Scientist: An arginine on a helix of the bacterial cation transport regulator ChaB sits amid the site this nanobody faces. Both chains are numbered sequentially, without an antibody numbering scheme.

Target: MAELNAEKRDDLDKGSFAFPKQRKEPLEDATHVRNAIARFNQVKDVSDDERDEAWKRIKAAAKKHGVDVKEKSWREIGK

Starting nanobody: QVQLQESGGGLVQPGGSLRLSCAASGTIFSDDVMGWYRQAPGKERELVASILDPSDLFYAESVEGRFTISRDNVKNTLYLQMNSLKPEDTAMYYCRDYKSRSWGQGTQVTVSS

Predicted complex (target, then binder):
């Protein structure tokens, strides 16, 4: 994965995924960011490291799209 | 402040049906993501179904084909139609509006006796 400046370009593409390898949970707008949070724990066959990376992408997308996120980590989702 | 009110729970025999409703007080539901969760005794709260829009729905594997989530934009009410109920569906059911981050108080569904 070519990541130099890719995170900025991914934000511009609006098609970025929380789980890019699985192509799961689009982050293109505020509603999709909320949906990614809602369905986060339902994405199968992912490691905790992949969840940590997806959570970083969700927080970045949340900031970009004005979504307020109270959870400190993905382990707090739904609690 | 948004408050969500679930209703429609109760005691039902296996194979029966219930329809849960979730209505907001004070604030109209958005066209944003909403969901139903449940928590059985001794278990963590789990997502049962969620709706982004009528073409983008999610169901937990354990309820797929038996439960239907829907939203009435005129009444601003979220529904969960539960058919072919089983004892393992026994739980407190909660509605969530993700935009306001609100939870309902819960409605108890008990299957069996």
């Amino acid at each position: 994965m070519a990541e130099l400046n890719a995170e900025k370009r991914d934000d511009l593409d609006k098609g970025s995924f929380a789980f890019p390898k699985q192509r799961k949970e689009p982050l293109e707008d505020a509603t999709h960011v909320r949906n990614a949070i809602a369905r986060f724990n339902q994405v199968k066959d992912v490691s905790d490291d992949e969840r940590d990376e997806a959570w970083k992408r969700i927080k970045a997308a949340a900031k970009k799209h004005g979504v307020d996120v109270k959870e400190k980590s993905w382990r707090e989702i739904g609690k | 402040q948004v408050q969500l009110q679930e209703s429609g729970g109760g005691l039902v025999q296996p194979g029966g049906s219930l329809r849960l409703s979730c209505a907001a007080s004070g604030t109209i539901f958005s066209d944003d993501v909403m969901g139903w969760y449940r928590q059985a005794p001794g278990k963590e709260r789990e997502l049962v179904a969620s709706i982004l829009d009528p073409s983008d729905l999610f169901y937990a594997e354990s309820v797929e084909g038996r439960f239907t989530i829907s939203r009435d934009n005129v009444k601003n009410t979220l529904y969960l139609q539960m058919n072919s109920l089983k004892p393992e569906d026994t739980a407190m059911y909660y509605c969530r509006d993700y935009k306001s981050r609100s939870w309902g108080q819960g409605t108890q569904v008990t299957v069996s006796s």

Colleague: That arginine is R39, which meets the binder's CDR2 loop, while the target's R34 lies against CDR1 and CDR3. Every structure and outcome here is computed, and none has been confirmed by experiment.

Scientist: What does R101Q do in the binder's CDR3?

Colleague: It is predicted to bind better and becomes the best design so far. The arginine forms a salt bridge with the target's D68 but sits close to the positive K70. Glutamine still rests against K70 and hydrogen-bonds to the D68 backbone. Removing the repulsion seems to outweigh losing the salt bridge.

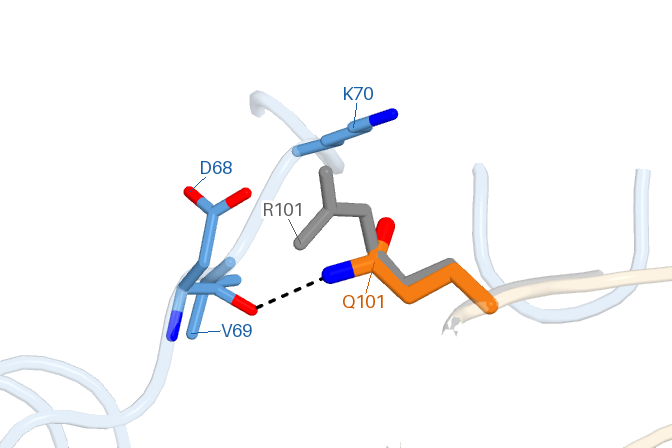
R101Q beside the target's D68, V69 and K70, with the old side chain gray, the new one orange and target residues blue. The close-ups each come from a single predicted structure, whose polar contacts are dashed; the text goes by what most predictions agree on, which may be fewer bonds.

Scientist: And F58M, in CDR2?

Colleague: Computed binding is about the same, so it is not kept. Methionine lies against the target's R39 and Q42 just as phenylalanine does, suggesting that the aromatic ring offers nothing special.

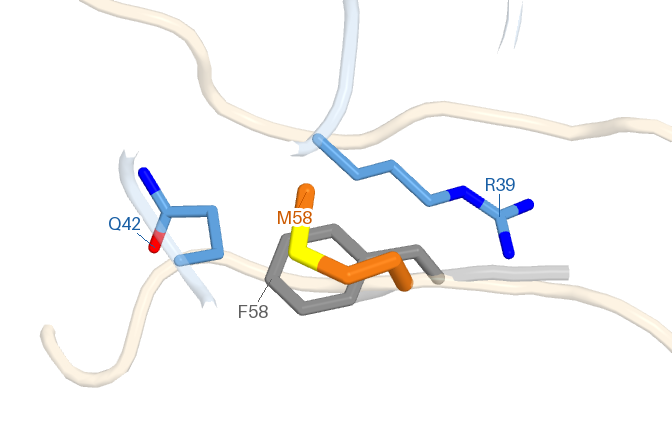
F58M with the target's R39 and Q42.

Scientist: How does V33T fare in CDR1?

Colleague: It is less likely to bind, by the model, and is dropped. Valine nestles against the target's R34 and N35, whereas the threonine mutant cannot be placed reliably. The two are similar in shape, so a hydroxyl may be unwelcome where a methyl sat.

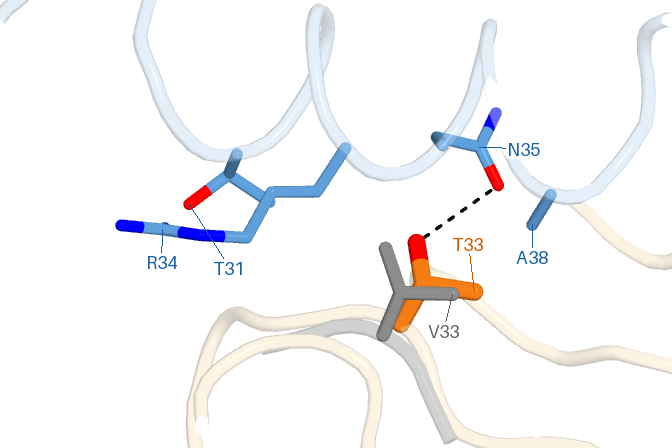
V33T with the target's T31, R34, N35 and A38.

Scientist: What about L57K+F58E in CDR2?

Colleague: Predicted binding hardly moves, and neither mutation stays. Position 57 only grazes the target's R39 either way. Glutamate at 58 keeps contact with R39, loses Q42 and comes near the target's negative E25, while the binder's S50 gains a backbone hydrogen bond with R39. These effects may cancel.

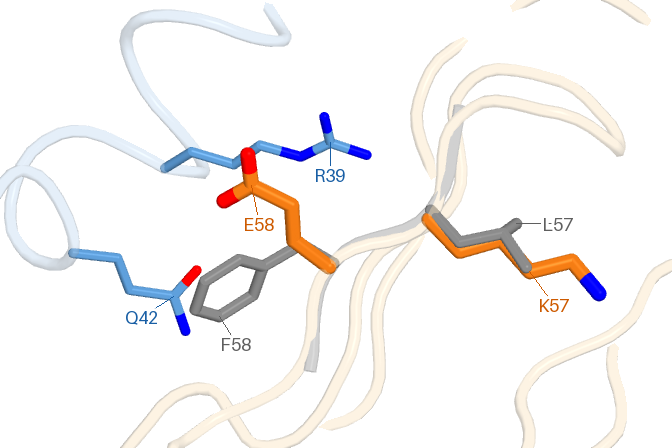
L57K+F58E with the target's R39 and Q42.

Scientist: And F58G?

Colleague: That is a predicted gain, and it joins R101Q in the best design so far. Glycine scarcely reaches the target, but the binder's framework residue L47 now leans on R39 and makes a backbone hydrogen bond with Q42. Removing the side chain probably lets the framework approach, which methionine and glutamate would not allow.

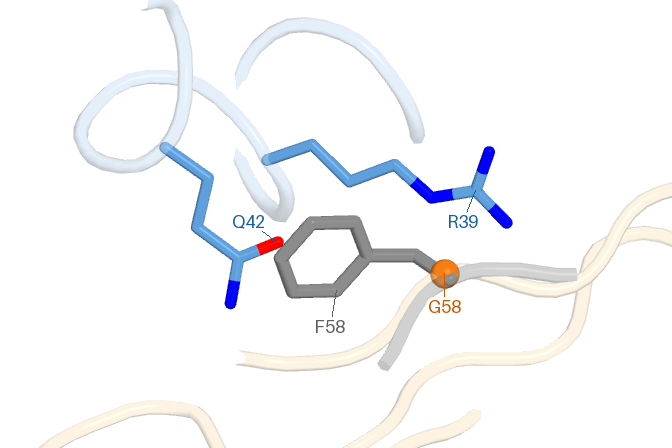
F58G with the target's R39 and Q42.

Scientist: What happens with L52A in CDR2?

Colleague: Computed binding goes down sharply, so leucine stays. It fits against the target's T31 and N35, and with alanine the model finds no trustworthy arrangement. A lone methyl is presumably too small to cover that part of the helix.

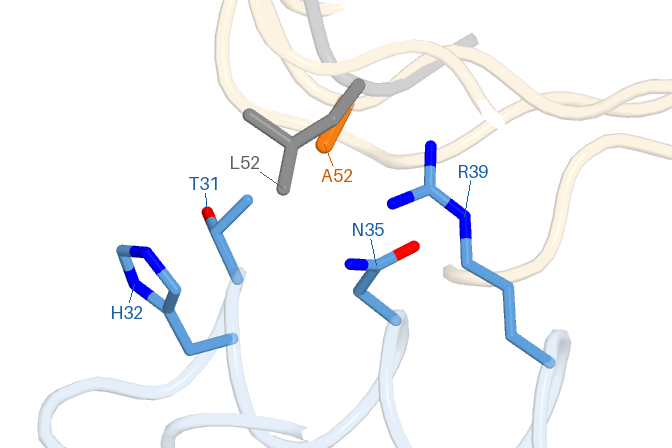
L52A with the target's T31, H32, N35 and R39.

Scientist: What does R96Q do in CDR3?

Colleague: It brings a large predicted loss and is discarded. Arginine only brushes the target's E71, and glutamine has no consistent contact. Other binder contacts also vanish: Y37 with the target's G78, Y98 with R34, and Q101 with the D68 backbone. The arginine may support its neighbours or attract E71, though its own slight contact cannot explain so much.

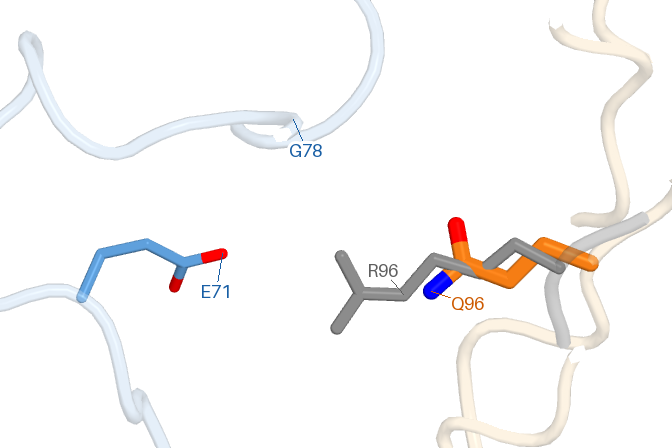
R96Q with the target's E71 and G78.

Scientist: And D56E in CDR2?

Colleague: This mutant is predicted to bind much worse, so aspartate remains. Aspartate holds the target's R39 through a salt bridge and a backbone hydrogen bond, while glutamate just skims H32 and N35. The binder's L52 picks up the target's H32, but L47 and S50 lose R39. The charge is unchanged, so the extra length likely upsets the arrangement around the arginine.

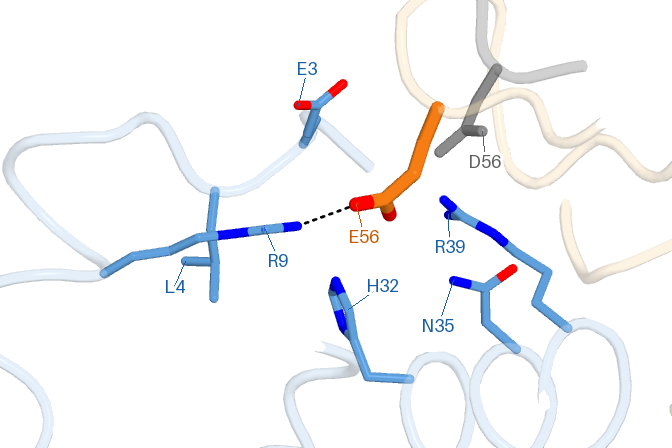
D56E with target residues including H32, N35 and R39.

Scientist: How about K99E+Q101W in CDR3?

Colleague: Together they are predicted to diminish binding greatly and are left out. Lysine lies along the target's R34, which glutamate hardly reaches. Tryptophan touches the target's I37 and K70 and keeps the bond to the D68 backbone, but lacks the one glutamine now makes to its side chain. The binder's D32 also loses its hydrogen bond to the target's T31. Either mutation could be responsible.

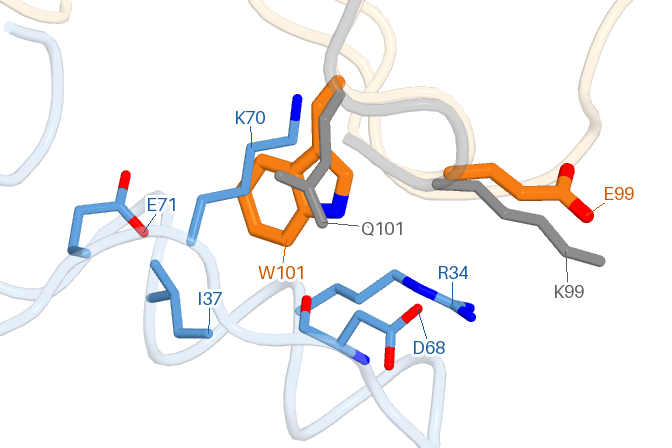
K99E+Q101W with the target's R34, I37, D68, K70 and E71.

Scientist: What about S50G in CDR2?

Colleague: The model rates it far less likely to bind, and it is set aside. Serine hydrogen-bonds to the target's R39, and with glycine the complex becomes too uncertain to read. The missing hydroxyl is a plausible cause, though glycine could also loosen the backbone.

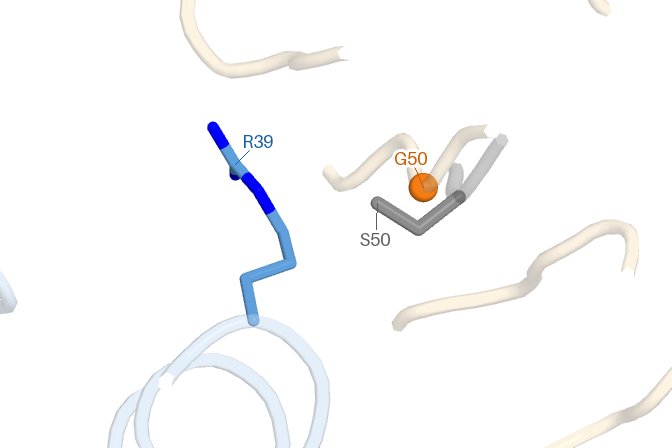
S50G with the target's R39.

Scientist: And V33I+Y98H, across CDR1 and CDR3?

Colleague: Computed binding goes down, and neither is kept. Isoleucine retains the target's R34 and N35 and adds R39, while histidine keeps A38 but loses R34. The binder's E44 gains the target's K79, yet its D32, Y37 and L52 lose their snug contacts with R34, G78 and N35, respectively. The interface may shift, but the mutations' shares cannot be separated.

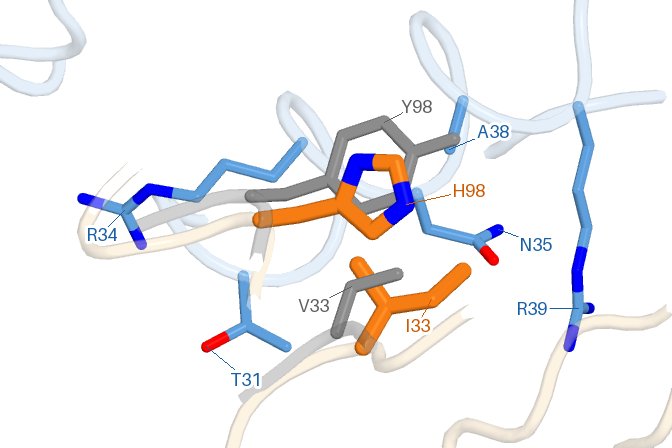
V33I+Y98H with the target's T31, R34, N35, A38 and R39.

Scientist: What does V33W do?

Colleague: It is a large predicted loss, so valine stays. The model cannot settle on a placement, and tryptophan is probably too bulky for valine's spot against the target's R34 and N35. Alongside threonine and isoleucine, this suggests a position sensitive to both size and polarity.

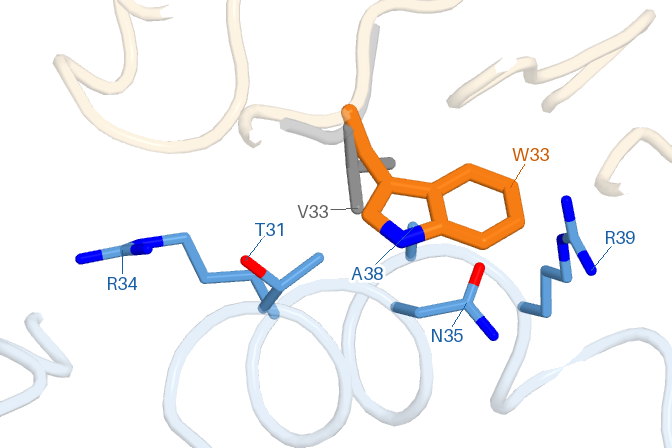
V33W laid onto the earlier design's pose, with the target's T31, R34, N35, A38 and R39.

Scientist: And S50A?

Colleague: Predicted binding falls steeply, and serine is retained. Alanine touches the target's R39 but has no hydroxyl to bond with it. The binder's L57 gains a backbone hydrogen bond with R39, while D56 loses its own and L47 loses both R39 and Q42. Taken with glycine, this points to the hydroxyl helping to position the arginine.

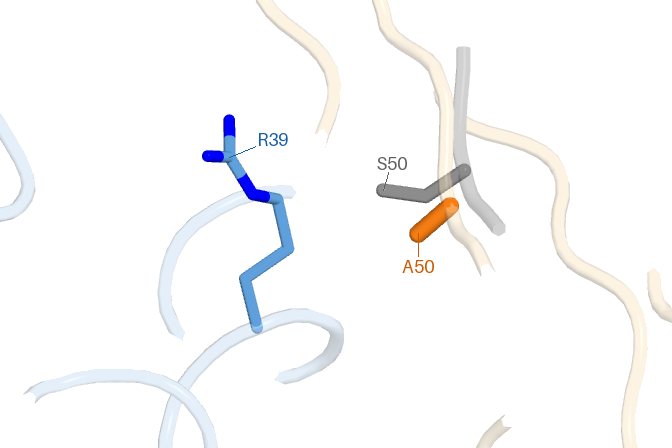
S50A with the target's R39.

Scientist: How does D31I+V33W fare in CDR1?

Colleague: It is predicted to bind far worse and is dropped. The binder's D31 only grazes the target's T31, V33 sits against R34 and N35, and the mutant has no dependable placement. V33W alone gives a similar outcome, so this says little about D31I.

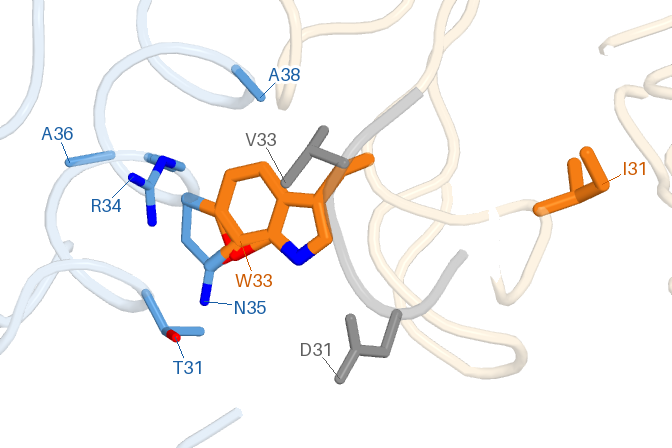
D31I+V33W with the target's T31, R34, N35, A36 and A38.

Scientist: What about D53S+Y98F, in CDR2 and CDR3?

Colleague: The pair is predicted to boost binding, and both enter the best design so far. Position 53 has no lasting target contact before or after. Phenylalanine keeps tyrosine's contact with the target's A38 but loses R34. A fully nonpolar ring may suit that alanine, or removing a charge may help CDR2. The contacts do not explain the gain, and neither mutation is tested alone.

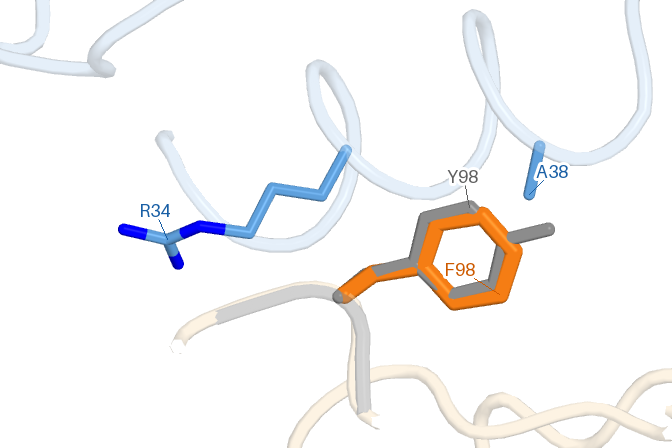
Y98F with the target's R34 and A38.

Scientist: And L57F in CDR2?

Colleague: Computed binding goes down, so leucine stays. Both side chains make only glancing contact with the target's R39, which leaves the loss unexplained.

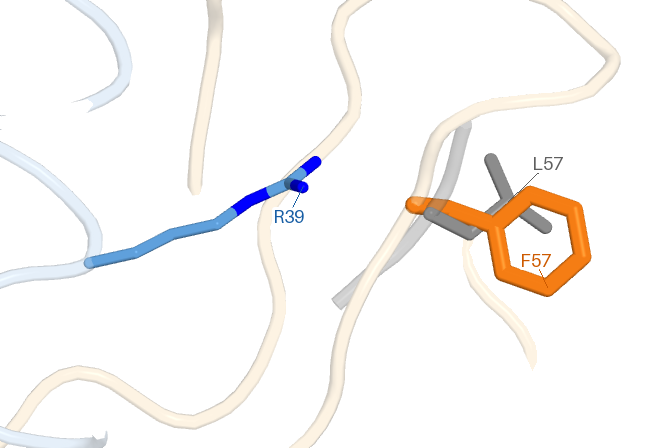
L57F with the target's R39.

Scientist: What happens with L52P+Y59F in CDR2?

Colleague: The mutant is much less likely to bind, by the model, and is discarded. Leucine covers the target's T31, H32 and N35, while proline merely skims N35 and R39. Position 59 brushes Q42 either way. The binder's R96 gains a salt bridge with E71 and F98 gains R34, but D56 loses its salt bridge with R39. Proline is the likelier cause, given L52A, though it is not isolated.

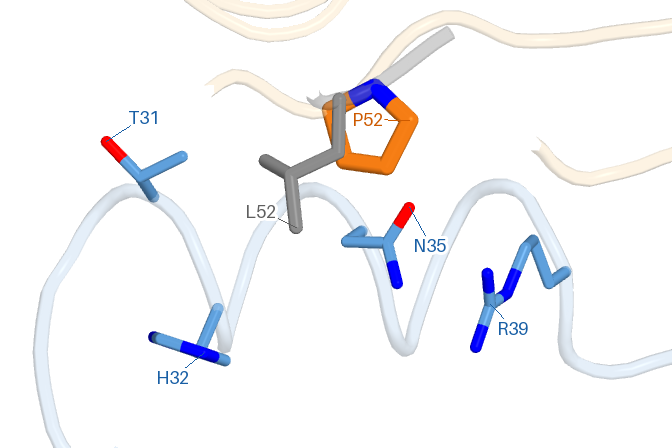
L52P with the target's T31, H32, N35 and R39.

Scientist: And F29A in CDR1?

Colleague: Predicted binding is essentially unchanged, and the mutation is not kept. Neither side chain touches the target consistently, so the position appears to lie outside the interface.

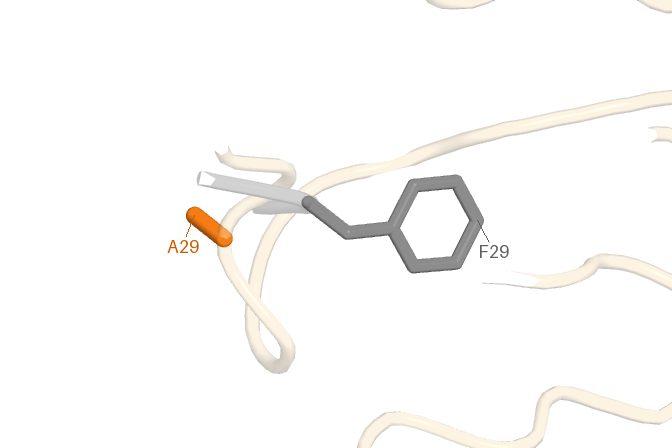
F29A, with the old binder laid onto the new pose and no target residue near enough to draw.

Scientist: What about F29A+L52A?

Colleague: That gives a large predicted loss and is left out. Position 29 still makes no steady contact, and alanine at 52 trades leucine's fit against the target's T31, H32 and N35 for a faint touch on N35 and R39. The binder's R96 pairs with E71, but D32 loses T31 and its salt bridge with R34. Since F29A alone is neutral, L52A is the probable cause.

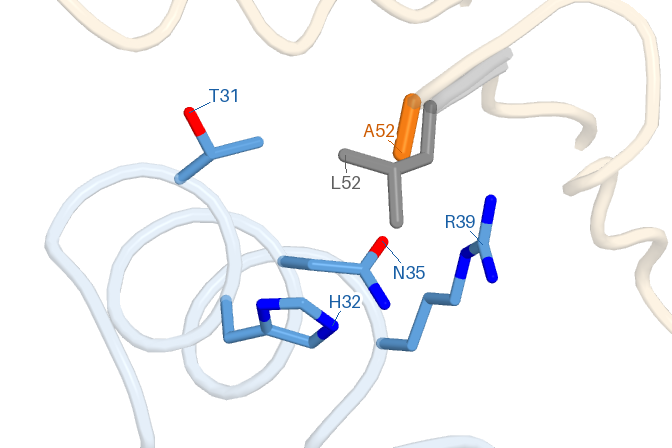
L52A with the target's T31, H32, N35 and R39.

Scientist: Which design is best overall?

Colleague: The one carrying D53S+F58G+Y98F+R101Q. It is predicted to bind far better than the start, with moderate confidence in the modelled interface.

Final nanobody: QVQLQESGGGLVQPGGSLRLSCAASGTIFSDDVMGWYRQAPGKERELVASILSPSDLGYAESVEGRFTISRDNVKNTLYLQMNSLKPEDTAMYYCRDFKSQSWGQGTQVTVSS

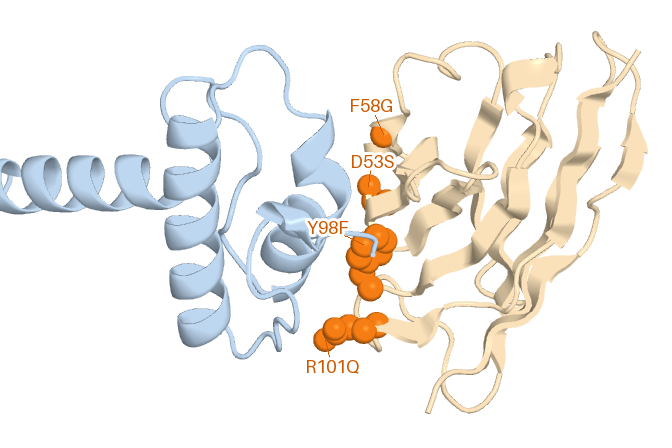
The whole final complex, with the target pale blue, the binder pale orange and the side chains that differ from the start as orange spheres.

Scientist: So what does this target want from a binder?

Colleague: The predictions favor surrounding the target's R39 with a serine hydroxyl at binder position 50 and a short, acidic aspartate at 56, with glycine at 58 apparently making room for L47. Against the helix from T31 to N35, they favor nonpolar side chains of fitting size, valine at 33 and leucine at 52, beside the binder's D32, which pairs with the target's R34.

In CDR3 they favor keeping R96 and placing neutral glutamine at 101, by the target's D68 and K70. The binder's F98 against A38 and K99 along R34 belong to the best design, but are not tested singly. The framework adds salt bridges from its E44 to the target's K79 and from its E61 to the target's K44, while its Y37 and W103 rest on G78.

The predictions argue against bulk or polarity at binder position 33, losing the hydroxyl at 50, shrinking 52, lengthening 56, phenylalanine at 57, and a positive charge at 101 beside the target's K70.